Fitting a helical minibinder to a MoaD family protein

A protein surface that mixes oily side chains with charges and exposed backbone poses two problems at once: a binder must cover the nonpolar groups while compensating the polar ones for the water they lose. The target here, a MoaD family protein from Caldisericota, presented such a surface to a two-helix binder of 69 residues.

Target sequence: MAHVKIKMYATIREKFKEGEVEIDAETVIDAIKKMVEKYPILRDEVLNENGSLKNDYIYLLNGRNVEFLEKGNTPLKDGDKISIFPPVAGG

Starting binder: SEKEELEELFELTSDSKREIERKLERAKRRGSRGAREVRLLKRLVRQERKALRIIAEELAEEEEEEEED

Folding the sequences together gives this model.
Amino acid sequence: MAHVKIKMYATIREKFKEGEVEIDAETVIDAIKKMVEKYPILRDEVLNENGSLKNDYIYLLNGRNVEFLEKGNTPLKDGDKISIFPPVAGG
Amino acid sequence: SEKEELEELFELTSDSKREIERKLERAKRRGSRGAREVRLLKRLVRQERKALRIIAEELAEEEEEEEED
């Protein structure tokens, strides 16, 4: 278990006034699922119906895109920061 | 501070984007064998560019708040 911070940006933050949450988790997907358990309003923003991460959202681990790492299975370390951004718009 | 966190995130994300851009150029040189990787890396560059734009906008907002007084 690692103690990490999740911070949401831009329009995602409109639904979540606190803007950030601290979670004890082992992987990126574990952390996001725990965040959704605490704040169910976020579920449809970040999780598909089957519980996997939505691919169109942007998830950075300490500034690195998790798609470039192990995706949801990317392991976490104490003090890690997960940053979530809305999808790239057509344009 | 919030500003310092945003500055650090901007720097880390910029470094990540540059690394991905270097990998994209290498993948392009592989021709058809690199095509799937090229598509993935292009998408990641676009995503990190958007993230950087949002971070920069948040930094500008933080600087306005600091100048309020």
């Amino acid at each position: 278990m690692a103690h990490v911070k999740i911070k949401m940006y831009a329009t995602i933050r409109e639904k979540f006034k606190e803007g950030e949450v601290e979670i004890d988790a082992e992987t990126v997907i574990d952390a996001i699922k725990k965040m959704v358990e605490k704040y169910p309003i976020l579920r449809d923003e970040v999780l598909n119906e089957n519980g996997s991460l939505k691919n169109d959202y942007i998830y950075l681990l300490n500034g690195r895109n998790v798609e470039f790492l192990e995706k949801g299975n990317t392991p976490l370390k104490d003090g890690d920061k997960i940053s979530i951004f809305p999808p790239v718009a057509g344009g | 501070s919030e500003k310092e966190e945003l500055e650090e995130l901007f720097e880390l994300t910029s470094d990540s984007k540059r690394e991905i851009e270097r990998k994209l150029e290498r993948a392009k040189r592989r021709g058809s064998r690199g095509a799937r990787e090229v598509r993935l890396l292009k998408r990641l560059v676009r995503q990190e560019r958007k993230a950087l734009r949002i971070i920069a906008e948040e930094l500008a907002e933080e600087e306005e708040e600091e100048e309020e007084d």

All structures and shifts in binding came from computation, and none was measured. Each candidate was made from the best design so far, called the parent sequence. Mutations always refer to the binder, and the target's residues are identified as such.

The first candidate carried L12Q/S16D/E48L/K50Q. Binder L12 and S16 had rested on target N62 and R64, respectively. E48 had hydrogen-bonded to the backbone of target N65, and K50 to that of target P87 while lying against I58 and V88. These mutations were expected to reduce affinity. D16 gained a salt bridge to target R64 and Q50 bonded to the target backbone, but L48 only grazed the surface. Losing its hydrogen bond may have contributed, though no mutation was isolated.

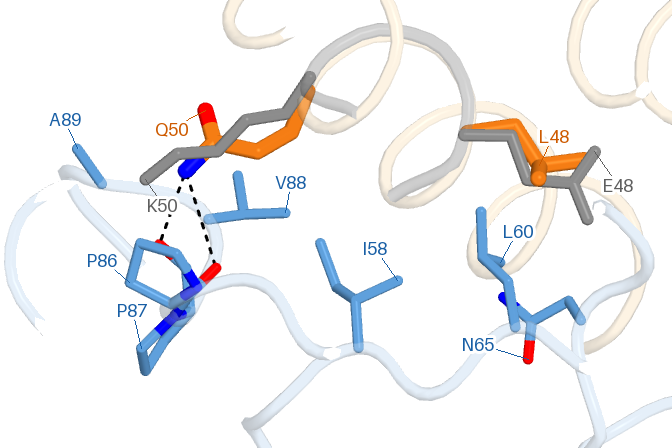
K50Q and E48L near target I58, N65 and P87, with old side chains gray, new ones orange and target residues blue. The close-ups each come from a single predicted structure, whose polar contacts are dashed; the discussion ignores those that don't recur across predictions.

In E8Q/L12Q/K50F/E67A, binder L12 and K50 were changed again, along with two glutamates that lacked stable target contacts. The set was expected to enhance affinity and became the parent sequence. F50 lay against target P87 and V88, Q12 stayed on target N62, Q8 brushed target K81, and A67 remained free. An aromatic ring plausibly suited the nonpolar proline and valine, but the credit belonged to the group.

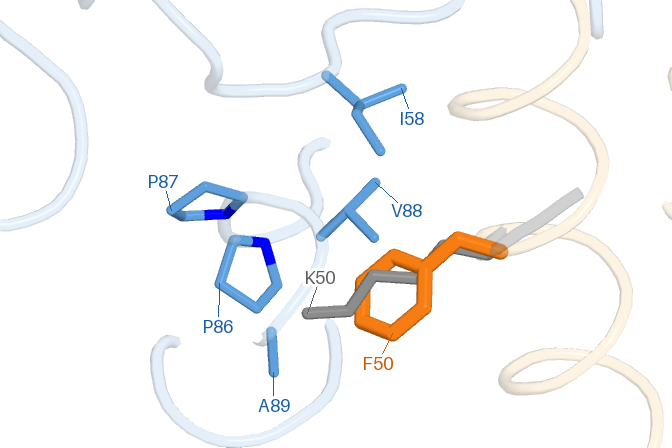
K50F beside target I58, P87 and V88.

Next came L9D/Q47S/E48N/E58D. Binder L9 and E58 had touched target Y9, while Q47 and E48 had hydrogen-bonded to target N65. Reduced affinity was predicted. D9 formed salt bridges with target K7 and K81 and a hydrogen bond to target Y9, but both bonds to target N65 disappeared. The new charge pairs perhaps failed to repay the lost packing and the cost of dehydrating aspartate.

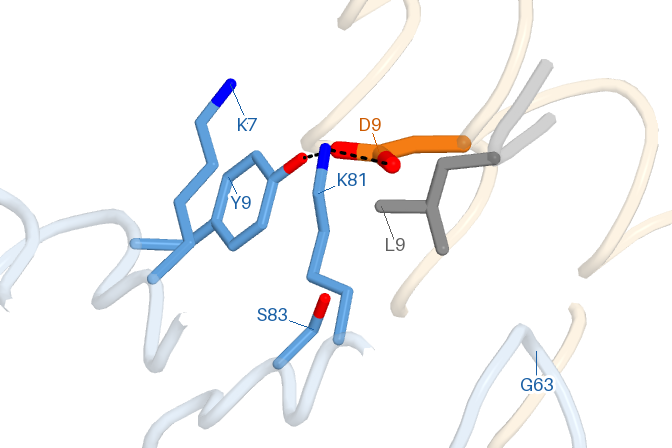
L9D among target K7, Y9 and K81.

L9M/K23E/L44K/E48Q altered the binder's contacts with target Y9 (from L9), F68 (from K23 and L44) and N65 (from L44 and E48). Affinity was expected to fall sharply. M9 shifted to target K81, E23 lost contact, K44 retained only target F68, and Q48 bonded to the backbone of target G63. Thinner coverage of the two aromatic rings was a likely cause.

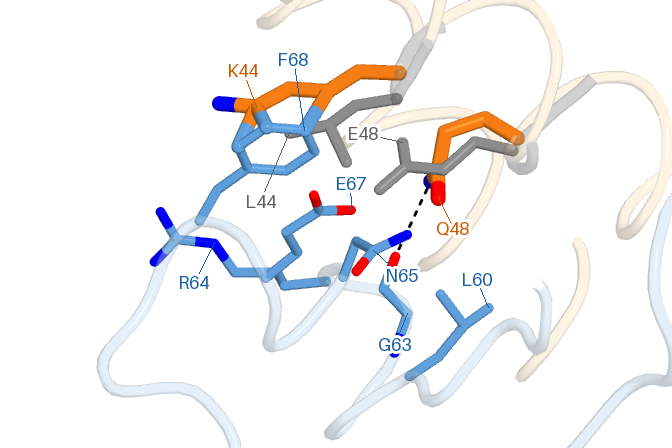
E48Q and L44K near target G63, N65 and F68.

The candidate L9H/Q12N/A51Q/E58Y replaced binder L9 on target Y9, Q12 on target N62, A51 on target F85, and E58, which had paired with target R13. A large reduction in affinity was predicted. The complex could not be modelled reliably, so the new contacts were unknown; crowding at binder position 51 and removal of the salt bridge were possible causes.

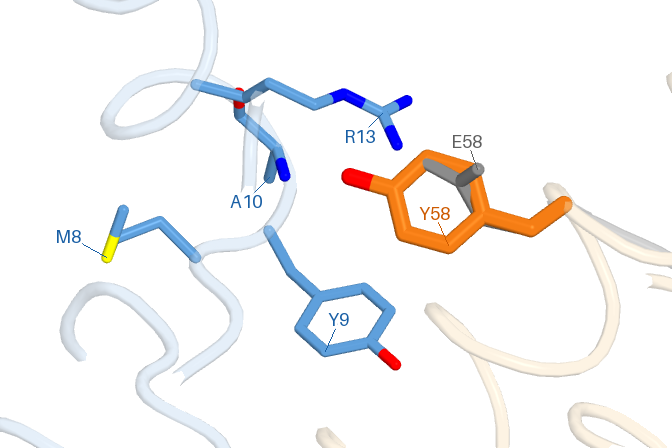
E58Y, overlaid on the parent's pose, near target Y9 and R13.

With K23A/E48S/F50H/I55L, the outgoing residues had touched target F68, N65, the P87 and V88 pair, and F85, respectively. Predicted affinity was essentially unchanged, and the parent sequence was kept. S48 lost contact, but A23 still met target F68, H50 bonded to the backbone of target P87, and L55 reached target Y9 as well as F85. Gains may have balanced losses; in this setting, the hydrogen bond from binder E48 appeared dispensable.

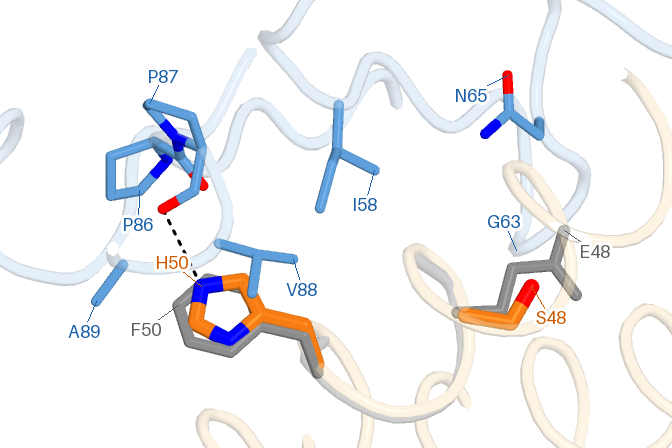
F50H and E48S near target I58, N65 and P87.

I20L changed a residue that had touched target F68 in the starting model but had no consistent contact in the parent. This mutation was expected to enhance affinity and was carried into the parent sequence. L20 settled against target F68. Leucine branches farther from the backbone than isoleucine and favors helices more, and either property could have helped it meet the ring.

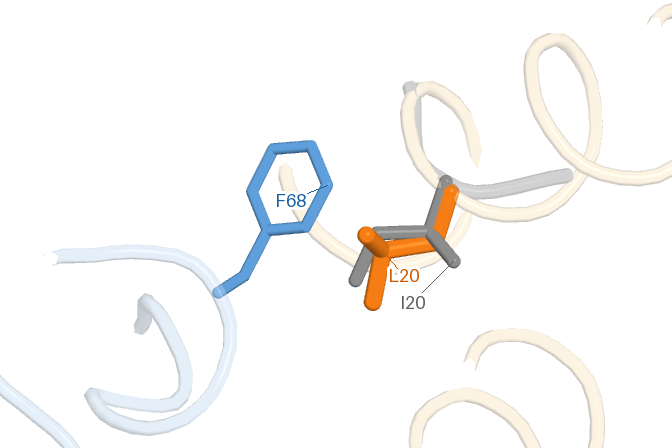
I20L beside target F68.

L6W/Q8Y/K23M/I55R followed. Binder L6, K23 and I55 had leaned on target Y9, F68 and F85, respectively, and Q8 had skimmed target K81. The combination was expected to reduce affinity greatly, and no dependable bound arrangement emerged. A charge beside target F85 or extra bulk beside target Y9 might have been responsible.

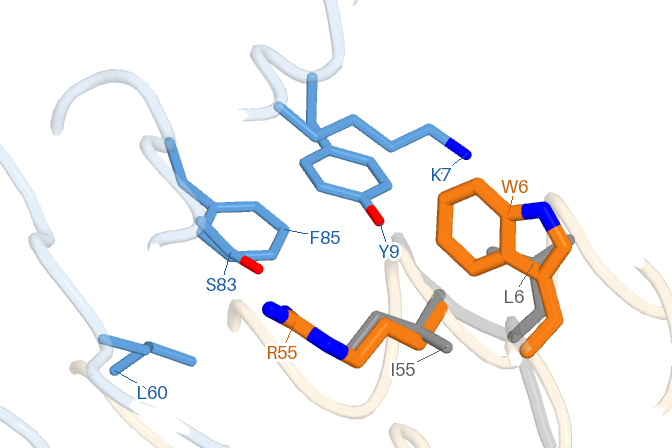
I55R and L6W, overlaid on the parent's pose, near target Y9 and F85.

In E2D/L44F/E48L/A51L, binder E2 had paired with target K7, L44 had covered target E67 and F68, E48 had bonded to target N65, and A51 had faced target F85. Here the prediction was much lower affinity. L51 added target I58 and L60, but D2 and L48 made only glancing contact, and binder R43 lost its salt bridge to target E67. The larger side chains may have wedged the surfaces apart.

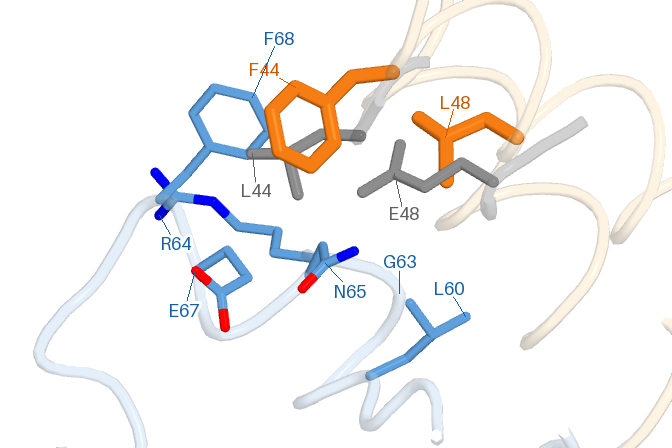
L44F and E48L near target L60, N65, E67 and F68.

Q47F exchanged a glutamine that had lain against target I58 and hydrogen-bonded to target N65. On its own, it was expected to reduce affinity severely. F47 touched target I58 and V88 but could not supply the bond, and binder E48 also stopped packing against target N65. Nonpolar contact apparently could not replace the amide's polar role.

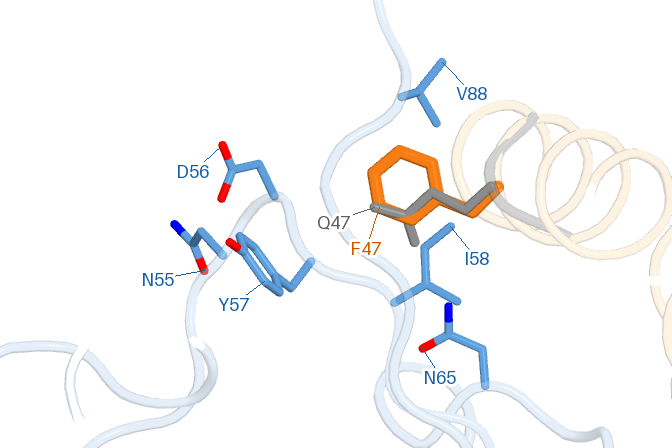
Q47F among target I58, N65 and V88.

Q8L/E48Y/F50Y/I54L involved binder Q8 near target K81, E48 on target N65, F50 on target P87 and V88, and I54 on target Y9, A10 and F85. A steep drop in affinity was expected. Y48 bonded to the backbone of target G63 and N65, yet Y50 lost target P87, L54 lost target A10, and several contacts from the first helix vanished. Accommodating tyrosine at position 48 may have displaced that helix.

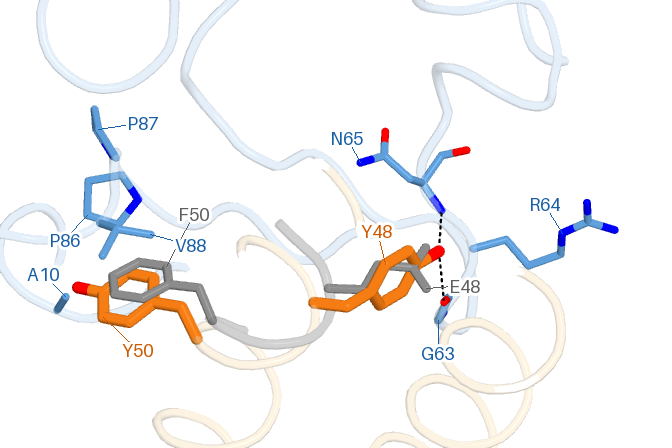
E48Y and F50Y near target G63, N65, P87 and V88.

A51V enlarged the small binder residue facing target F85 and was expected to reduce affinity. V51 also reached target I58 and L60, but binder I54 and E58 came away from target Y9. Even modest added bulk seemed to shift the helix, and valine's weaker preference for helices may have added to the cost.

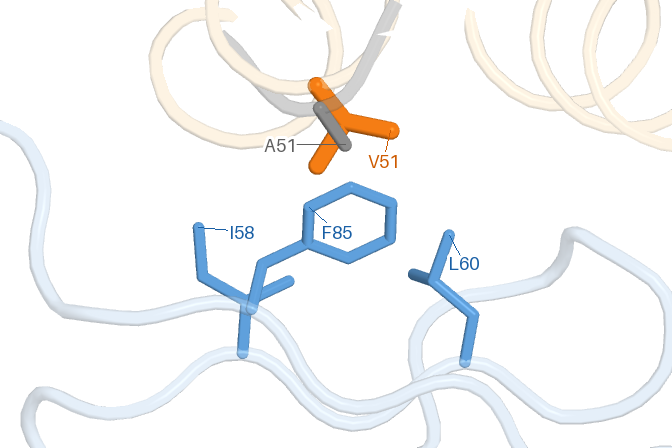
A51V facing target I58, L60 and F85.

E48W put tryptophan where glutamate had bonded to the backbone of target N65. The computed result was a large reduction in affinity. W48 contacted target R64, N65 and F68 and bonded to the backbone of target G63, while binder S16, R43 and R46 lost their partners. The bulky ring probably gained its contacts at its neighbors' expense.

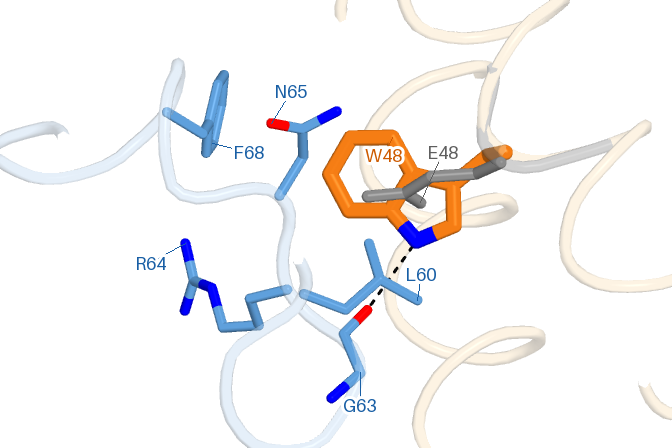
E48W among target G63, R64, N65 and F68.

E7R reversed a charge at a binder position with no lasting target contact. Affinity was expected to stay about the same, so the mutation was not kept. The arginine also found no partner, which probably explained the indifference.

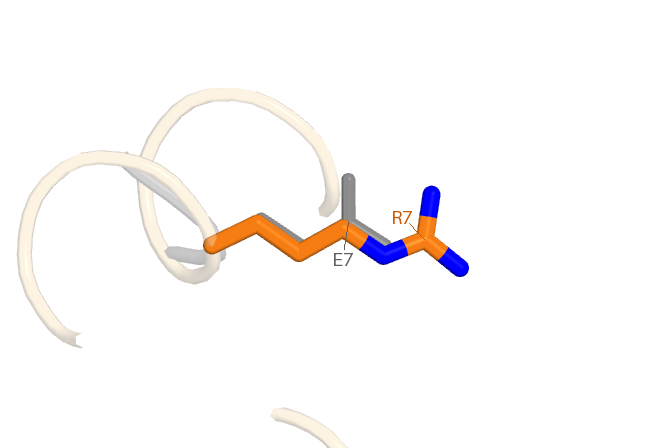
E7R, with no target residue near enough to draw.

E68R made the same exchange near the binder's C terminus, where the glutamate had not engaged the target. No appreciable change in affinity was predicted, and the parent sequence stood. R68 likewise appeared to lie outside the interface.

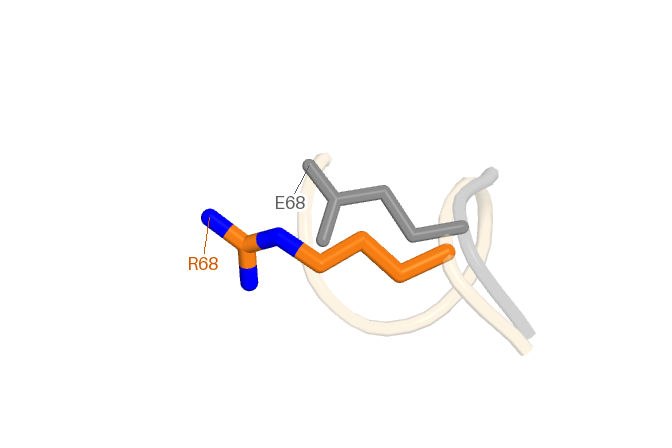
E68R, with no target residue within drawing range.

Q8E/E11R/E48N/F50Q replaced binder Q8 near target K81, the unengaged E11, E48 on target N65, and F50 on target P87 and V88. Together they were expected to reduce affinity. Q50 bonded to the backbone of target P86 and P87, while N48 scarcely reached the surface. Those bonds may have been worth less than the aromatic packing, although the other mutations clouded the comparison.

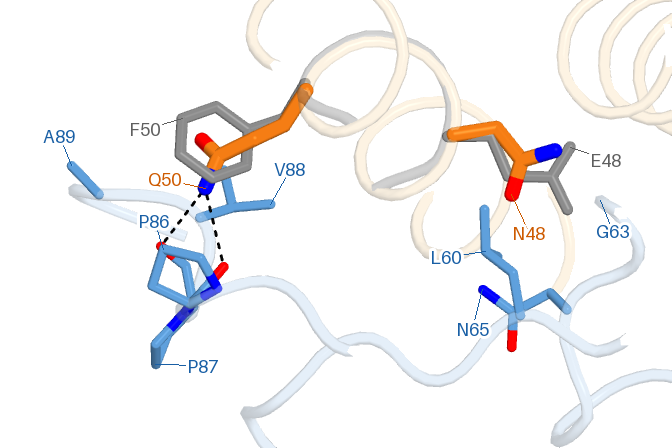
F50Q and E48N near target N65, P86, P87 and V88.

The best design overall carried E8Q/L12Q/I20L/K50F/E67A and was expected to bind more tightly than the start, with a confidently modelled interface.

Final binder: SEKEELEQLFEQTSDSKRELERKLERAKRRGSRGAREVRLLKRLVRQERFALRIIAEELAEEEEEEAED

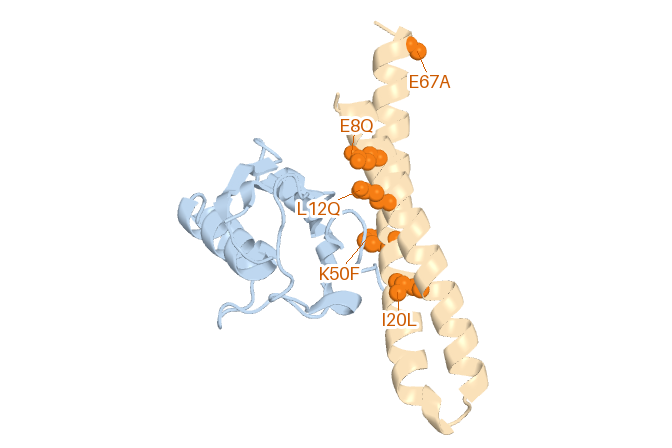
The final complex, with the target pale blue, the binder pale orange and side chains that differ from the start as orange spheres.

The predictions favored nonpolar cover for the target's aromatic rings: binder L6, L9 and I54 on target Y9; L20, L41 and L44 on target F68; and A51, I54 and I55 on target F85. Leucine at binder position 20 was the only gain shown in isolation, while phenylalanine at 50, against target P87 and V88, arrived within a group. Binder E2, E5, E58 and R43 supplied complementary charges to target K7, K5, R13 and E67, respectively, though none was tested alone.

Along the second helix, the predictions favored a hydrogen-bonding glutamine at 47, a small alanine at 51, and glutamate at 48, where serine was tolerated in one combination. They argued against aromatic rings at 47 or 48, added bulk at 51 and, less certainly, charges in place of the nonpolar residues covering the rings. Extra contacts at one position were generally a poor bargain when they loosened the fit elsewhere.